# A minibinder against a Bacillaceae pyridoxamine 5'-phosphate oxidase family protein

The target was a pyridoxamine 5'-phosphate oxidase family protein from Bacillaceae, and the starting design was a 64-residue minibinder. All structures here were computed, so every effect on binding is a prediction, not a measurement.

Target sequence: MILDHTVVNFLQRTEPLFIHLAVSNVDRHPISVRGFGVKIDDGIDCLNIYILKAQTEKVLSYLSSGNGVVACLFTDGFSNESYQIKGKFINYKASTREDLEILTGYRKSSLILFPKMYAKFPLSTAICDVISYKAEEIFVQTPGPYAGSKYQKGDAINDS

Starting design: MTEEEIEERKEFLREQLKEDKEVVKNALKKAGIEDEEEIEDLVKEFEKEWEMSFGPLLRMLEFL

The binder laid two helices across the target. Helix 1 ran from target Pro30, past Gln55, to a patch formed by Met117, Lys120, Phe121 and Pro122. Helix 2 returned from that patch along the target's strands, where binder Glu49 paired with target Arg34 and binder Met60 rested on target Ala71, Cys72, Leu73 and Gln84. Each step was compared with the working design, the best one so far.

1. With Gln16Met in place, the binder was predicted to bind about the same. Glutamine had hydrogen-bonded to the backbone of target Ser32. Methionine packed on target Ile31 and Ser32, perhaps a fair exchange, and the swap was not kept.

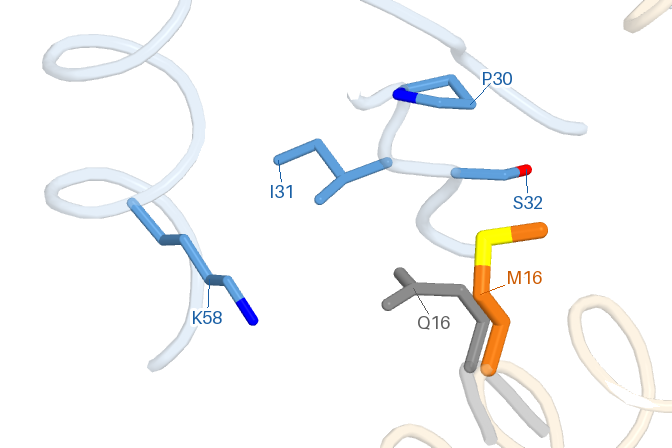
Gln16Met, with the old side chain gray, the new one orange, and target Pro30, Ile31, Ser32 and Lys58 blue. The close-ups each come from a single predicted structure, whose polar contacts are dashed; the text counts only contacts that most of the models share.

2. Swapping in Ser53Pro/Leu57Phe/Leu61Lys/Leu64Val left a weaker predicted binder, and the set was dropped. Binder positions 61 and 64 both let go of target Pro30, and binder Arg59 lost its hydrogen bonds to target Gln141. Proline may also have strained helix 2, but no swap could be blamed individually.

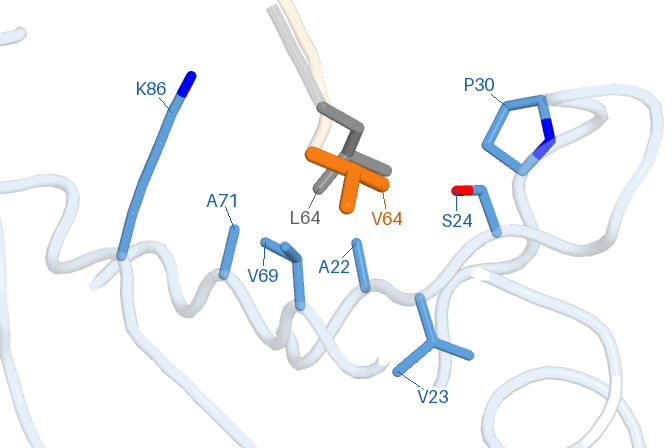
Leu64Val beside target Ala22, Val23, Ser24, Pro30 and Val69.

3. Upon Glu45Asp, the complex was expected to form about as readily. Glutamate had hydrogen-bonded to the backbone of target Lys116 and Met117, while the shorter aspartate kept only the Met117 bond. A new salt bridge from binder Asp41 to target Lys116 may have compensated. The working design kept Glu45.

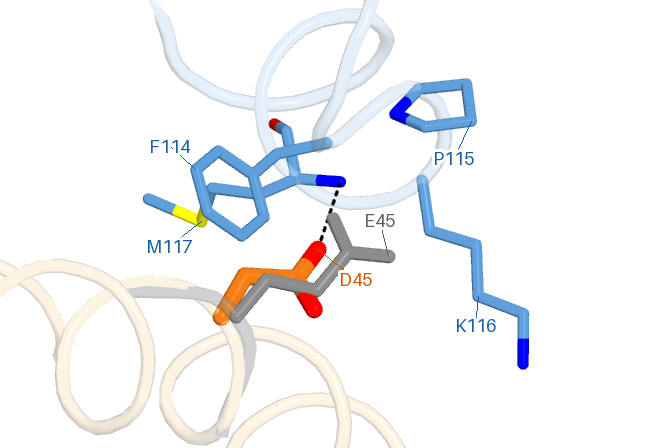
Glu45Asp with target Phe114, Lys116 and Met117.

4. Glu49Pro probably left the modelled binder holding about as tightly. Proline gave up the salt bridge to target Arg34 but still lay against that residue, Phe18 and Phe114, suggesting that the charge pair was dispensable. The swap was not adopted.

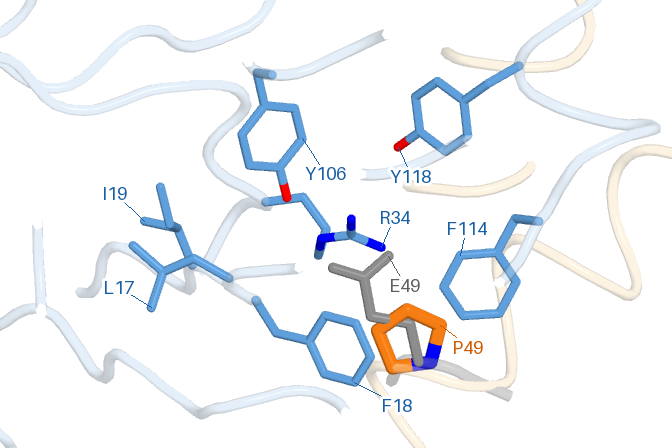
Glu49Pro among target Phe18, Arg34 and Phe114.

5. With Phe12Trp/Ala27Ile/Glu49Asn/Arg59Pro, the binder was expected to bind much as before. Binder Ile27 reached further over a hydrophobic patch including target Leu52 and Ile127, and binder Trp12 and Asn49 hydrogen-bonded to target His29 and Arg34, respectively. Binder Pro59 lost arginine's bonds to target Gln141. Gains and losses may have cancelled, and nothing was carried forward.

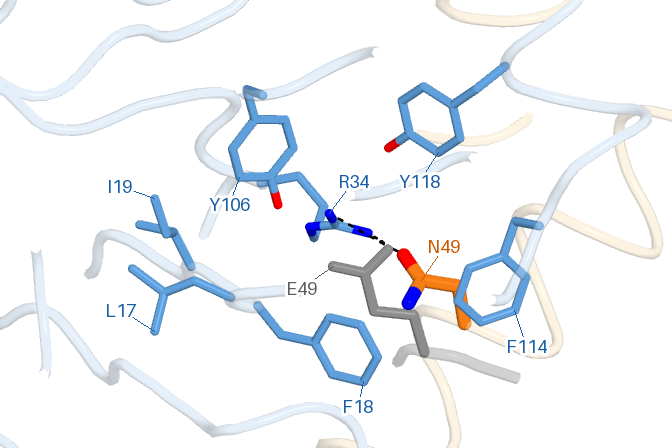
Glu49Asn near target Phe18, Arg34 and Phe114.

6. Predicted affinity after Glu45Trp/Glu49Asp/Met52Gln/Phe63Thr was sharply reduced. Binder Trp45 lacked glutamate's bonds to the target backbone, and polar Gln52 abandoned methionine's place on target Phe18 and Gly77. The whole binder shifted, losing contacts with target Gln55, although its Asp49 still paired with target Arg34. The set was discarded.

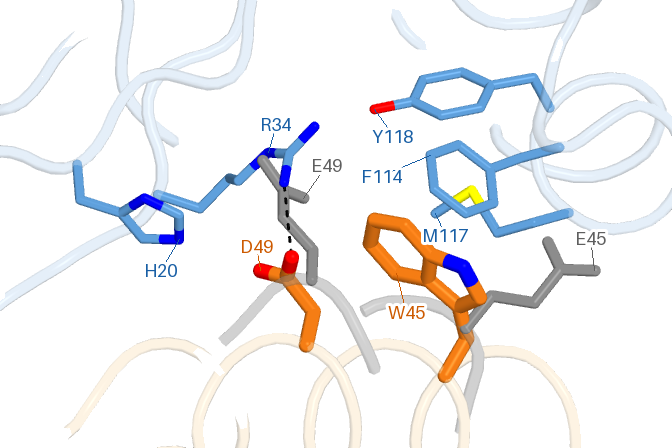
Glu45Trp/Glu49Asp near target Arg34, Phe114 and Met117, with the old binder overlaid on the new pose.

7. With Glu49Ile in place, the binder was predicted to bind worse, so glutamate stayed. Isoleucine kept the packing but lost the salt bridge to target Arg34, and binder Phe46 left target Met117. Proline had shared both losses without penalty, so they did not explain this result.

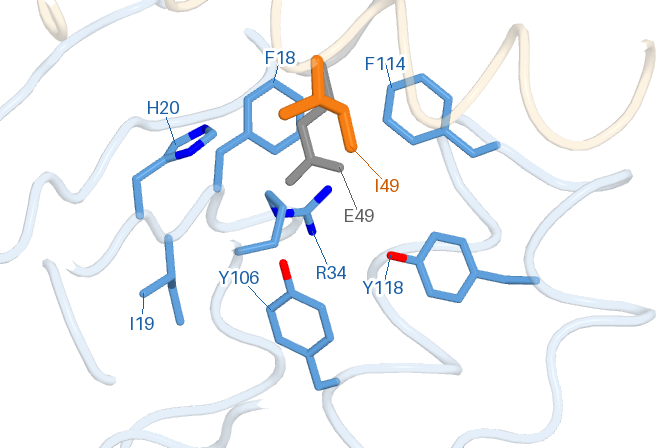
Glu49Ile beside target Phe18, Arg34 and Phe114.

8. Swapping in Gln16Asn/Glu45Lys/Phe46Tyr/Arg59Tyr gave a far weaker predicted binder, which was set aside. Binder Lys45 lost the backbone bonds to target Lys116 and Met117 and brought a positive charge to a site that had held an acid. Binder Tyr59 lost the bonds to target Gln141. Either change could have contributed.

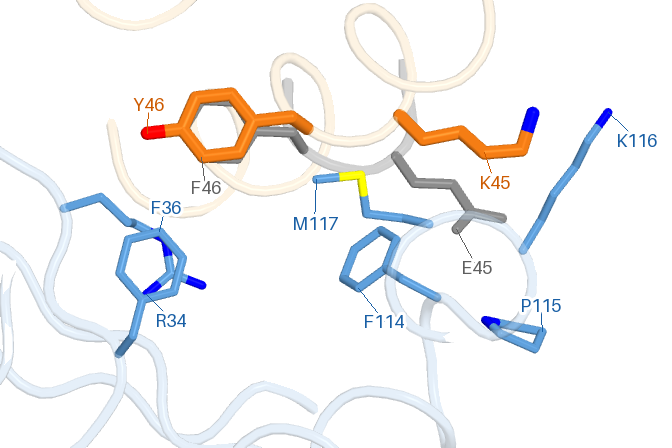
Glu45Lys/Phe46Tyr with target Arg34, Phe114, Lys116 and Met117.

9. Upon Leu28Phe, the complex was predicted to form more readily. Leucine had touched target Lys120 and Phe121, and the larger ring also reached Met117 and Pro122. Fuller coverage of this largely hydrophobic patch likely explained the gain, even though binder Val24 and Leu42 withdrew from target Met117. Phe28 entered the working design.

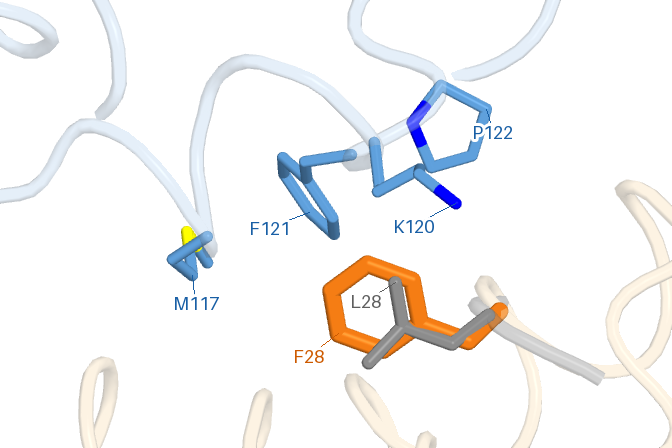
Leu28Phe against target Met117, Lys120, Phe121 and Pro122.

10. Phe46Leu probably left modelled binding about as tight. Leucine lay against target Arg34 and Met117 as phenylalanine had, suggesting that an aromatic ring was optional here. The working design retained Phe46.

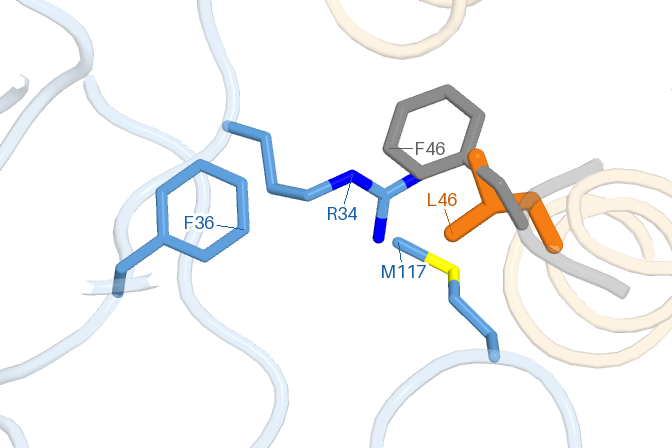
Phe46Leu beside target Arg34, Phe36 and Met117.

11. With Phe12Tyr, the binder was expected to bind about as avidly as before. Tyrosine stayed on target Pro30, hydrogen-bonded to its backbone and traded contact with target Ile31 for His29. The new bond may only have repaid the cost of displacing water, and the swap was not kept.

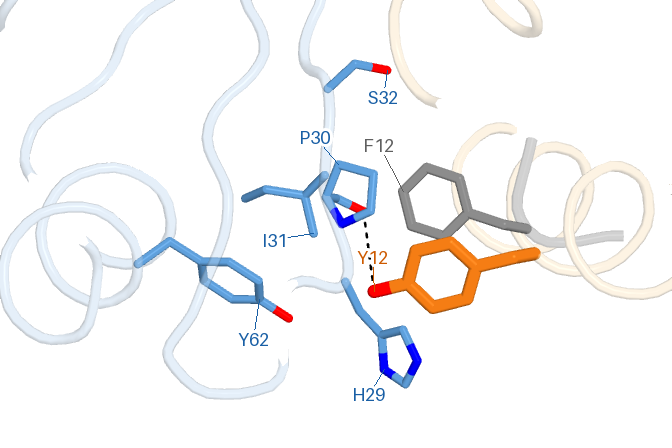
Phe12Tyr near target His29, Pro30 and Ile31.

12. Computed affinity after Glu45Val/Pro56Glu/Arg59Gln/Phe63Leu fell steeply. Binder Val45 still touched target Phe114 and Met117, but its side chain could not accept hydrogen bonds, and binder Gln59 only grazed target Gln141. The set was dropped. Since losing binder Arg59 had been tolerated in step 5, position 45 was the likelier of these suspects, though it was not isolated.

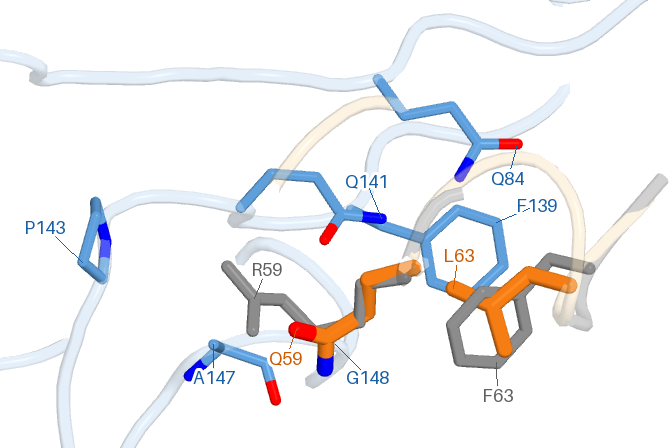
Arg59Gln/Phe63Leu with target Phe139, Gln141, Ala147 and Gly148.

13. With Phe12Ile/Asp20Glu/Val23Ile/Ala27Glu in place, the binder was predicted to bind better. Binder Glu20 kept aspartate's hydrogen bond to target Gln55 and, being longer, also touched target Val33 and bonded to the backbone of Arg34. Binder Glu27 settled on target Phe121 and Ile127, where alanine had made little contact. The isoleucines maintained contact with target Pro30 and Gln55. Extra reach plausibly helped, but the credit belonged to the whole set, which joined the working design.

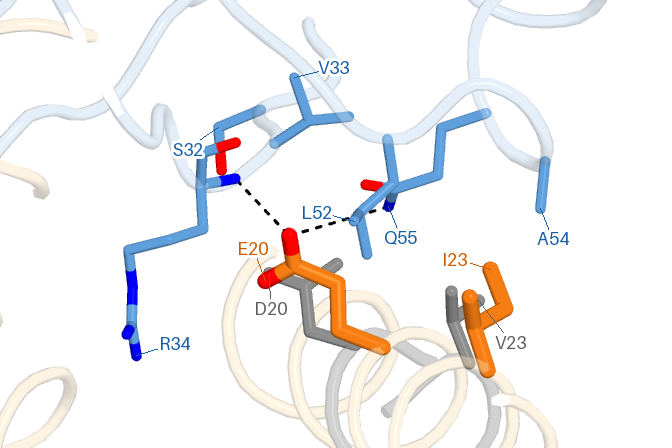
Asp20Glu/Val23Ile beside target Val33, Arg34 and Gln55.

14. Swapping in Ile12Glu/Glu45Asp/Phe46Leu/Met60Arg left a much weaker predicted binder, which was rejected. Binder Arg60 vacated methionine's seat on target Ala71, Cys72, Leu73 and Gln84, while binder Glu12 lost hold of target His29 and Pro30. The other swaps had each been neutral in earlier designs, so placing charges on these packing sites seemed the likeliest cause.

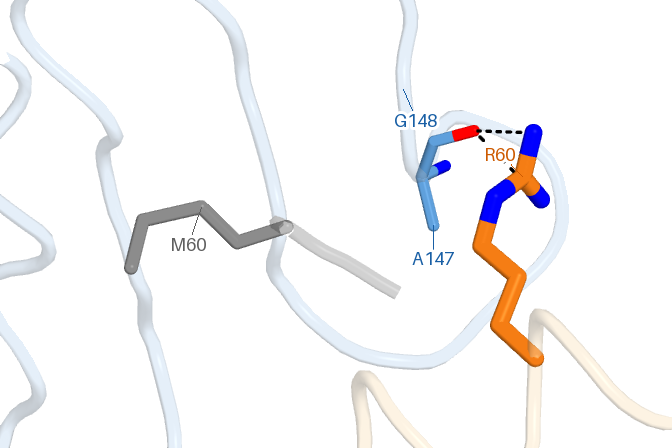
Met60Arg near target Ala147 and Gly148, with the old binder overlaid on the new pose.

15. Upon Leu42Gly, the complex was expected to form more readily, and the swap was carried forward. Leucine had leaned on target Lys116 and Lys120, whereas glycine hardly met the target. Binder Asp41 went from a salt bridge with target Lys116 to packing against it. These contacts did not explain the gain, especially as glycine usually destabilizes a helix.

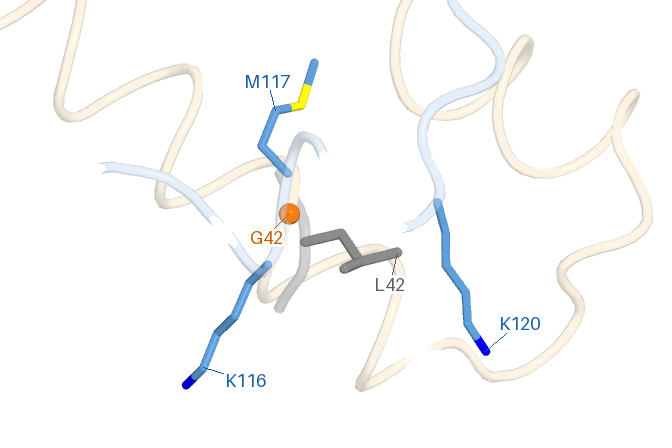
Leu42Gly with target Lys116, Met117 and Lys120.

16. Val24Leu/Glu49Trp/Met52Tyr/Leu57His left the modelled binder holding far less tightly, and the set was not kept. Binder Tyr52 gained hydrogen bonds to the backbone of target Gly77 and Asn80, and binder His57 bonded to target Ser32. However, target Arg34 lost its salt bridge to binder position 49 and its bond to the backbone of binder Phe46. The bulkier side chains may have fitted poorly despite the new bonds.

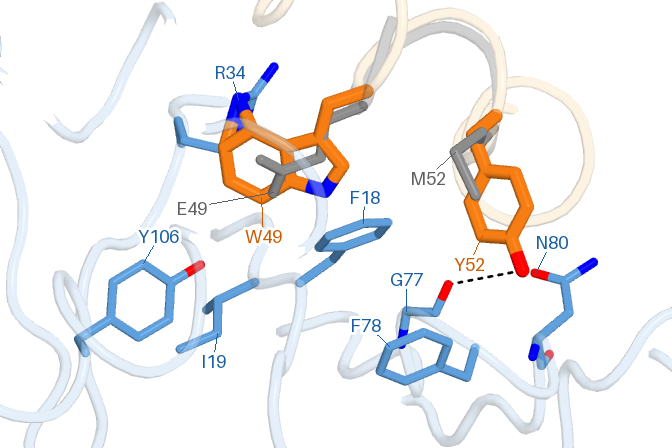
Glu49Trp/Met52Tyr among target Phe18, Arg34, Gly77 and Asn80.

The best design came from step 15 and carried Phe12Ile/Asp20Glu/Val23Ile/Ala27Glu/Leu28Phe/Leu42Gly. It was predicted to bind far better than the start, with a confidently modelled interface.

Final design: MTEEEIEERKEILREQLKEEKEIVKNEFKKAGIEDEEEIEDGVKEFEKEWEMSFGPLLRMLEFL

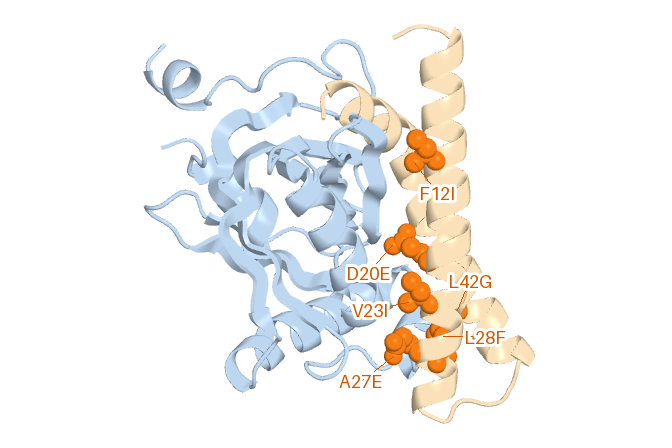
The final complex, with the target pale blue, the binder pale orange and side chains that differ from the start as orange spheres.

On helix 1, the predictions favored a large hydrophobic side chain, phenylalanine, at binder position 28, against target Met117, Lys120 and Phe121. They also favored, as a group, glutamates at binder positions 20 and 27 with isoleucines at 12 and 23.

On helix 2, they favored glycine over leucine at binder position 42, an acid at 45 to meet the target backbone around Met117, methionine at 60 on the target's strands, and leucines at 61 and 64 beside target Pro30. Apart from position 42, these preferences were inferred mainly from combined swaps. Binder position 46 accepted phenylalanine or leucine, while 49 tolerated proline in place of glutamate, but not isoleucine.

The predictions disfavored sets that removed the acid at binder position 45, put charges at 12 and 60, or placed large rings at 49 and 52. Added hydrogen bonds alone did not ensure better predicted binding.